# Side-chain swaps in a nanobody against a YCII-related protein

The target is a YCII-related domain-containing protein from Actinomycetes.

Target sequence: MKYALVIFETDESRHRIRTDRVAHRAAYETWIGKIAAAGKLISGDALDTESASATTVRKTTEATPATVTYGPAHPGEETLGGWFVIDVADREEAVELAKGLGTLETIEIRPVLEGA

Starting nanobody, numbered sequentially rather than by an antibody scheme: EVQLVESGGGVVQPGGSLRLSCAASGFTISGYILYWYRQAAGIERELIASILEDGETYYVDSVKGRFTISRDNSENTMYLQMNSLRAEDTGLYYCAAFDPRRFLRGRELYWGQGTLVTVSS

Modelled complex:
Amino acid sequence: MKYALVIFETDESRHRIRTDRVAHRAAYETWIGKIAAAGKLISGDALDTESASATTVRKTTEATPATVTYGPAHPGEETLGGWFVIDVADREEAVELAKGLGTLETIEIRPVLEGA
Amino acid sequence: EVQLVESGGGVVQPGGSLRLSCAASGFTISGYILYWYRQAAGIERELIASILEDGETYYVDSVKGRFTISRDNSENTMYLQMNSLRAEDTGLYYCAAFDPRRFLRGRELYWGQGTLVTVSS
Repeated sequence: MKYALVIFETDESRHRIRTDRVAHRAAYETWIGKIAAAGKLISGDALDTESASATTVRKTTEATPATVTYGPAHPGEETLGGWFVIDVADREEAVELAKGLGTLETIEIRPVLEGA
Repeated sequence: EVQLVESGGGVVQPGGSLRLSCAASGFTISGYILYWYRQAAGIERELIASILEDGETYYVDSVKGRFTISRDNSENTMYLQMNSLRAEDTGLYYCAAFDPRRFLRGRELYWGQGTLVTVSS
């Protein structure tokens, strides 16, 4: 069963990145390697988390023009940083794998909709 | 030019043994996770064993205790020792290589062309 692990940078994880970037990257590489070695890694991408790199388009249900703003759709303390898709037995396994990432990011776990 | 070449496949009776080899050229395996996959007729390719760069191993339940994956970085080669072979082990065996450091930079999984293993009485 496929799950998306949606990664959000926090104030603390950004602090760790600034102070020990090598260790932060190594934690991801180790975690990616273990999931891949078990045949459970489907895909993933990292995003540029600088606020200037985001652009948001908003639309309404009325015939009004779309708005375009620079910055994330949900500005705040947590910043969308990327995602992984994994293939695991159930939600419990997805949660245990997410706990195993050796960084301080917040991870939102959602099942991937498959088929009609 | 990157290549993975499997060898050691053949015909064997149930309960027999085979040793597969996977020789790499065009890159060094030392930083790579290495895999054995198998494909039975009409079925999608399945992962059966893997070995991390530090030597840690993973096996699916159906081969655990019967198969042993190993690597020899000095010979740029990976192996699969297959013991107590069963009819369901029949299939095309592929080796593959993955660098987890490149996953977020444009993922690449290198594949061999396969070696056939037939387990029949």

Every structure and every change in binding described here is computed, and none has been checked by measurement.

1. Does the L104->F variant show enhanced affinity over the starting design? Yes, predicted affinity is greatly enhanced. In the binder's CDR3, L104 rests against target residues I32, D45, A46 and F84, and phenylalanine keeps all of these while also reaching G44. Elsewhere, binder L52 meets target K34 and binder R107 forms a salt bridge with target D45, although binder F98 leaves target I32. The broad ring probably fills this largely nonpolar patch between helix and strands more completely than leucine does. The variant becomes the running best.

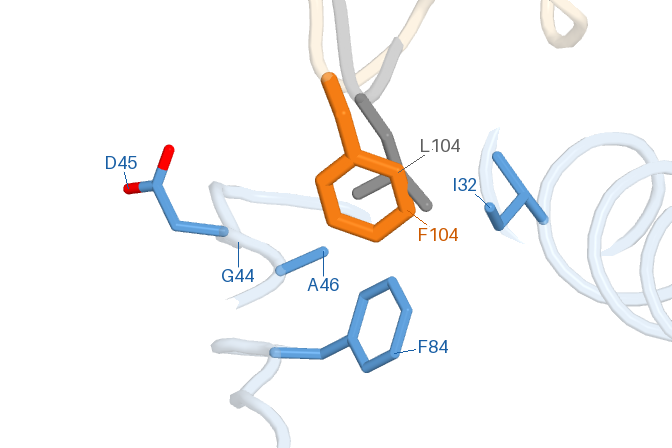
L104->F beside target I32, G44, D45, A46 and F84, with the old side chain in gray, the new one in orange and target residues in blue. Throughout, dashed lines are the polar contacts of just the one model drawn; the text counts only contacts that most of the models share.

2. Does R107->Y strengthen binding to the target? Yes, it is predicted to strengthen binding. The CDR3 arginine makes a salt bridge with target D45 and a hydrogen bond to the backbone of G44. Tyrosine instead bonds to the backbone of target L41 and lies along L41 and I42. A salt bridge between binder E56 and target K34 also disappears, so covering these hydrophobic residues seems to be worth more than the lost charge pairs. Y107 joins F104 in the running best.

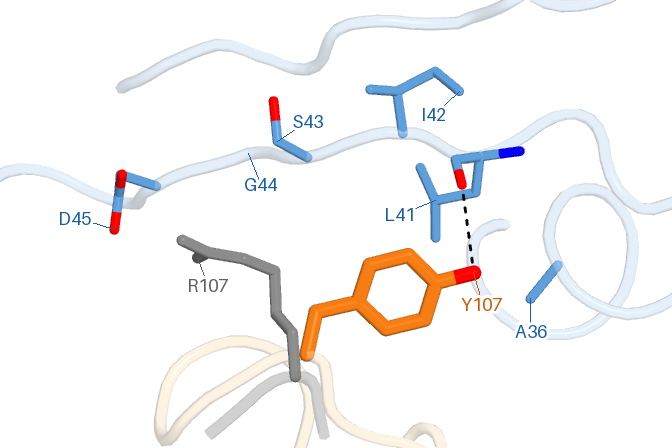
R107->Y with target L41, I42, G44 and D45.

3. Would you expect F103->Y to improve, impair or maintain binding? The prediction is that it impairs binding severely. F103, in CDR3, nestles among target I32, L41, S43, G44 and F84. Tyrosine keeps only I32 from that group and shifts toward target Y28 and E29. Binder F104 also loses target I32 and D45, and binder P100 loses target G33. The pocket apparently has no place for the added hydroxyl, so F103 stays.

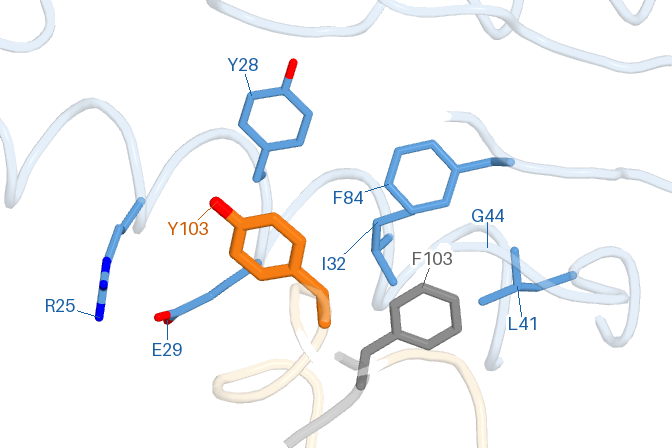
F103->Y among target Y28, E29, I32, L41, G44 and F84.

4. What is your call on R101->L: keep, cut or indifferent? Cut, because modelled binding is far worse. Arginine and leucine at this CDR3 position both touch target E29, so the contacts do not explain the drop. One possibility is that a purely hydrophobic side chain makes a poor neighbour for the charged glutamate.

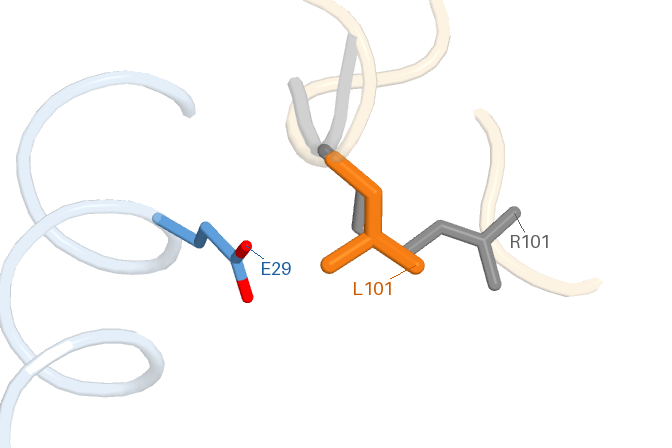
R101->L next to target E29.

5. Would Y107->F tighten or loosen the grip on the target? Neither, according to the prediction. Removing the hydroxyl removes the hydrogen bond to the backbone of target L41, but the ring still covers L41 and I42. This suggests that the ring supplies most of the value at binder position 107. With nothing gained, the running best retains tyrosine.

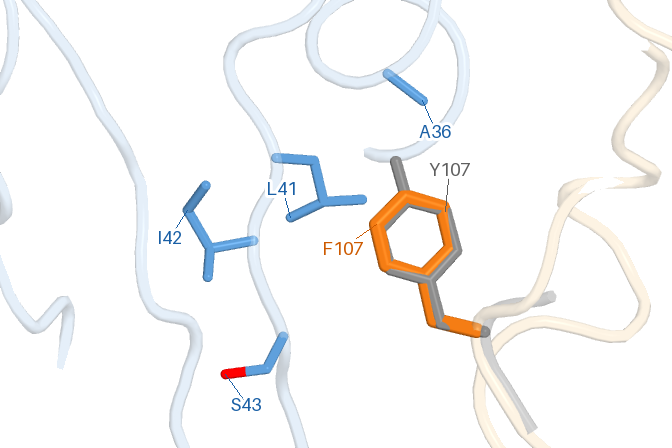
Y107->F with target A36, L41, I42 and S43.

6. True or false: the F103->M variant and the running best bind about equally? False, the variant is predicted to bind far worse. Methionine still reaches target I32 and F84 but gives up L41, S43 and G44. As with tyrosine here, binder F104 loses target I32 and D45, and binder P100 loses target G33. Hydrophobicity alone seems insufficient: the flat phenyl ring may both fill the pocket and brace the surrounding loop.

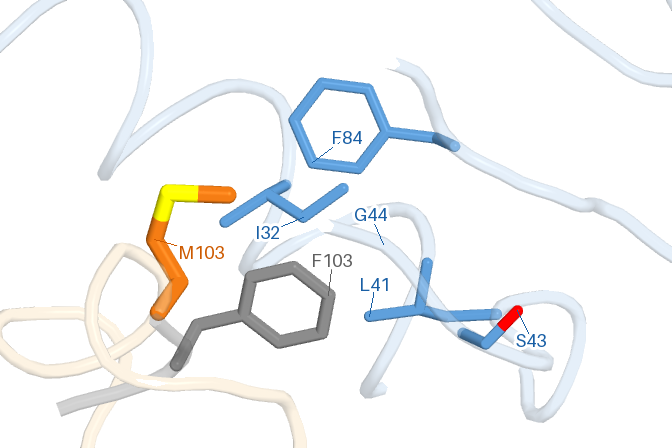
F103->M among target I32, L41, S43, G44 and F84.

7. Does the S50->G variant have higher affinity than the running best? No, computed affinity is sharply diminished. S50, in CDR2, sits against target A37 and hydrogen-bonds to its backbone near the end of the helix. Glycine only grazes A37, and binder P100 comes away from target G33. Small as it is, the serine probably acts as an anchor, and it remains in place.

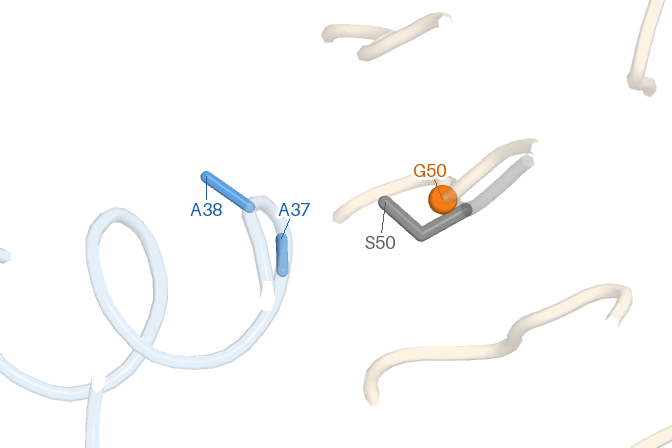
S50->G near target A37 and A38.

8. Does P100->L make the nanobody bind more strongly? No, predicted binding gets weaker. The CDR3 proline touches target G33, while leucine spreads across E29, I32 and G33. Its neighbours pay for that reach, as binder F98 loses target A36 and binder R101 loses target E29. Proline's compact, rigid ring may hold the loop in a shape that serves those neighbours, and the swap is set aside.

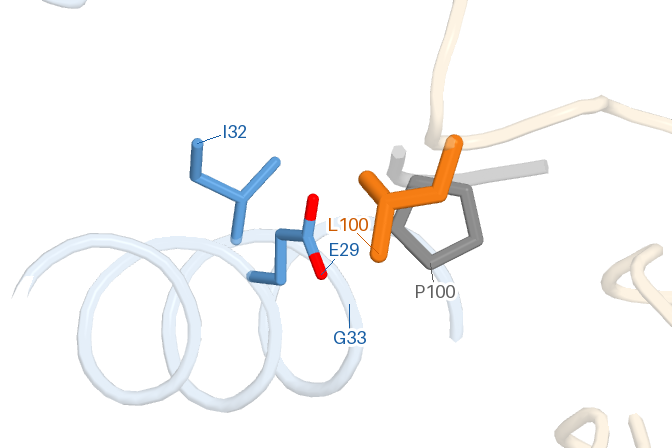
P100->L against target E29, I32 and G33.

9. Is R101->S likely to improve, impair or maintain binding? It is expected to maintain binding. Serine stays in contact with target E29, so neither the length nor the positive charge of arginine appears necessary. Since leucine fares so poorly at the same position, polarity may be what counts. The running best keeps R101.

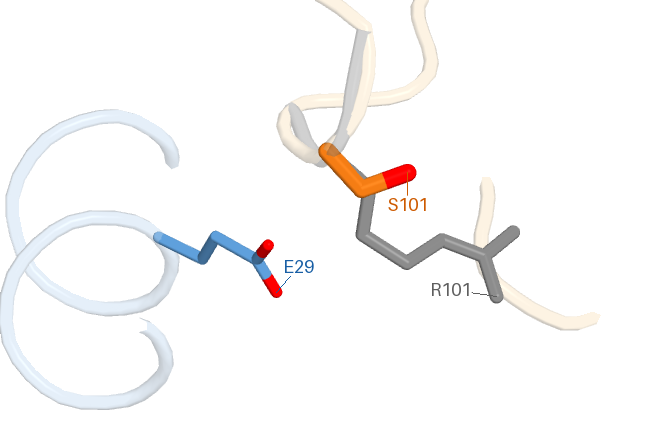
R101->S next to target E29.

10. Should we keep Y35->N, cut it or be indifferent? Cut it, since predicted binding worsens greatly. Y35, in CDR1, lies over target A36 and A37 and hydrogen-bonds to the backbone of A36. The asparagine variant cannot be placed reliably on the target, so its contacts are unknown. Asparagine can form hydrogen bonds too, but it is probably too short to make this one and has no ring to cover the alanines.

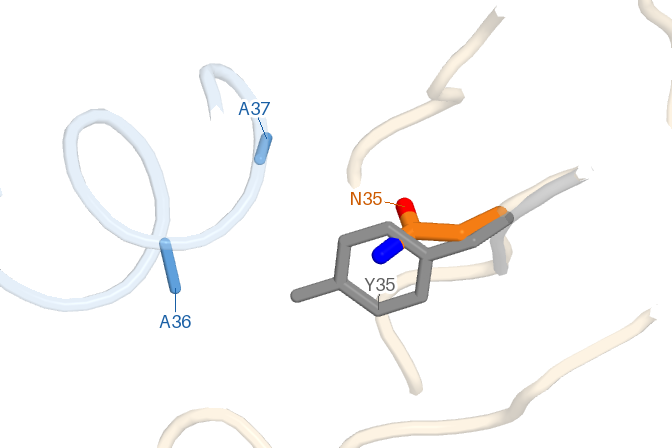
Y35->N laid onto the earlier design's pose, with target A36 and A37.

11. Would I33->V tighten or loosen the nanobody's hold? It tightens the modelled hold. Both side chains at this CDR1 position meet target G33 and A37. With valine, binder L52 also reaches target G33, and binder P100 reaches target E29. Glycine and alanine make this face of the helix rather flat, so trimming a carbon may let the neighbouring loops settle closer. V33 is carried forward with F104 and Y107.

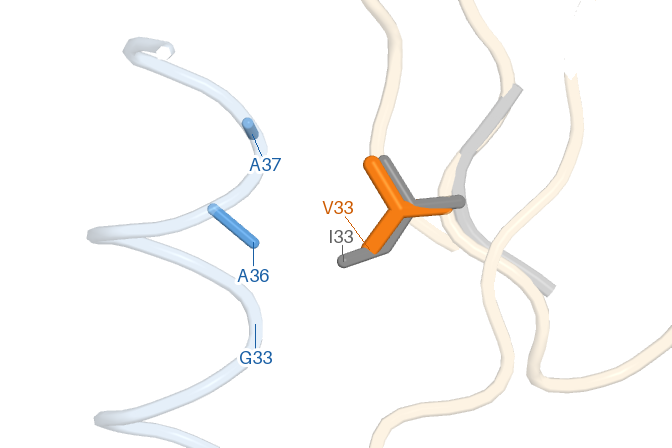
I33->V facing target G33, A36 and A37.

12. The L52->I variant and the running best bind about equally: true or false? True, their predicted binding is about the same. Leucine in CDR2 spans target G33, K34 and A37, whereas isoleucine touches only K34. Meanwhile, binder P100 gains target I32. That gain may offset the losses, or the lost contacts may matter little. The running best retains L52.

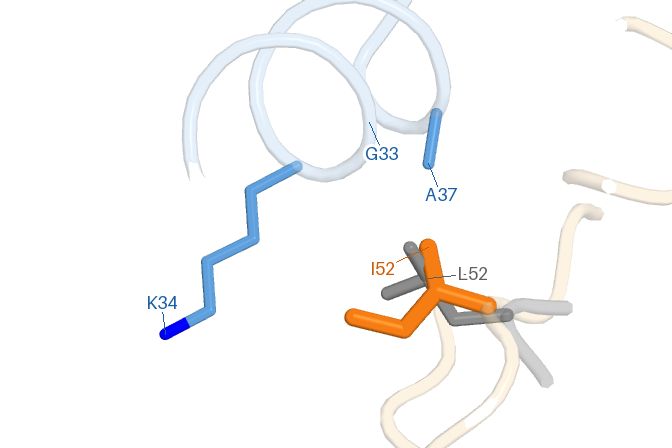
L52->I beside target G33, K34 and A37.

13. Does V33->Y enhance affinity over the running best? No, predicted affinity is much diminished. Valine fits against target G33 and A37, while the tyrosine variant yields no trustworthy model of the complex. A plausible reading is that the ring is too bulky for such a close approach to the helix. That would also fit the advantage of valine over isoleucine.

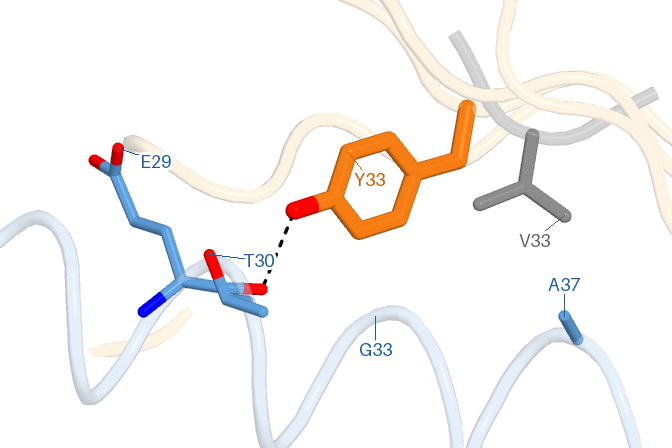
V33->Y with target E29, T30, G33 and A37.

14. Does P100->H strengthen binding? No, computed binding becomes far weaker. In the running best, proline contacts target E29 and G33. With histidine the arrangement of the two proteins is too uncertain to read contacts from. Both leucine and histidine add bulk and release proline's constraint on the backbone, and either effect could explain why they fall short.

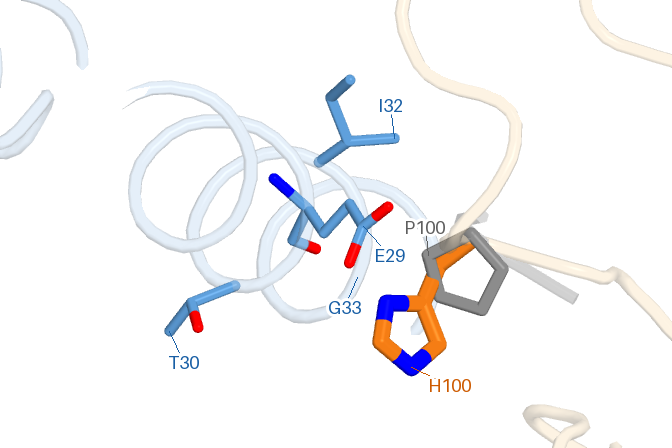
P100->H near target E29, T30, I32 and G33.

15. With V33 now in the binder, do you expect F103->Y to improve, impair or maintain binding? It is again predicted to impair binding severely. Tyrosine retains target I32 and F84 this time, but still trades L41, S43 and G44 for Y28 and E29. Binder F98 picks up target L41, while binder F104 loses target I32, G44 and D45. Similar results in both backgrounds suggest that the mismatch lies in the pocket itself.

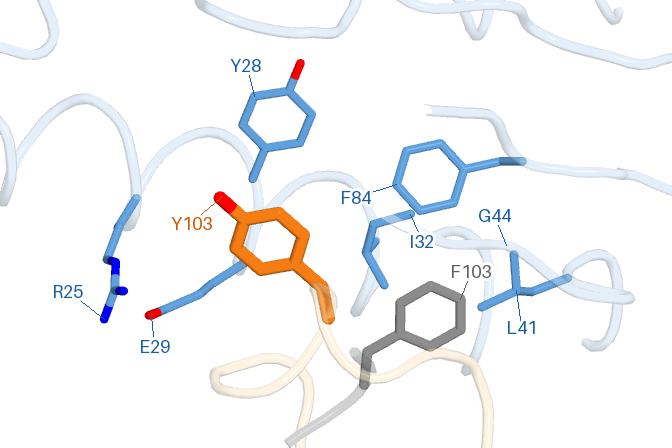
F103->Y in the V33 design, with target Y28, E29, I32, L41, G44 and F84.

16. What is the call on F103->L: keep, cut or indifferent? Cut, because predicted binding worsens, though less than with methionine or tyrosine. Leucine holds target I32, L41 and F84 but misses S43 and G44. Binder F98 gains target L41 and binder P100 gains target I32, while binder F104 loses its contact with I32. Leucine seems to satisfy the hydrophobic part of the pocket without matching the ring's reach along the strand.

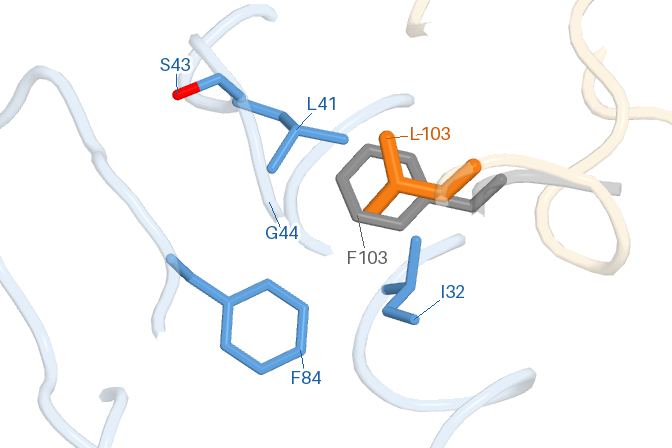
F103->L among target I32, L41, S43, G44 and F84.

The best design overall is I33->V + L104->F + R107->Y. It is predicted to bind far better than the start, and its interface is modelled with confidence.

Final sequence: EVQLVESGGGVVQPGGSLRLSCAASGFTISGYVLYWYRQAAGIERELIASILEDGETYYVDSVKGRFTISRDNSENTMYLQMNSLRAEDTGLYYCAAFDPRRFFRGYELYWGQGTLVTVSS

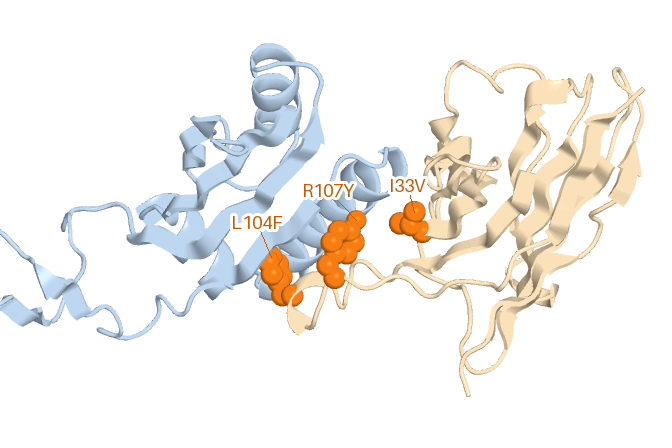
The whole final complex, with the target in pale blue, the binder in pale orange and the side chains that differ from the start as orange spheres.

So what does this target want from a binder? The predictions favor aromatic rings in CDR3, laid over target I32, F84 and the stretch from L41 to A46. They prefer phenylalanine at binder positions 103 and 104, and either tyrosine or phenylalanine at 107. Position 103 is demanding: leucine costs predicted affinity, and methionine or tyrosine costs much more.

Along the target helix, the predictions favor a close fit, with a compact valine at binder position 33 and proline at 100. They also favor keeping binder Y35 and S50, which hydrogen-bond to the backbone of target A36 and A37. Binder position 52 accepts leucine or isoleucine, and 101 accepts the polar arginine or serine. The changes they argue against are added bulk at 33 or 100, leucine at 101, and shortening the side chains at 35 and 50.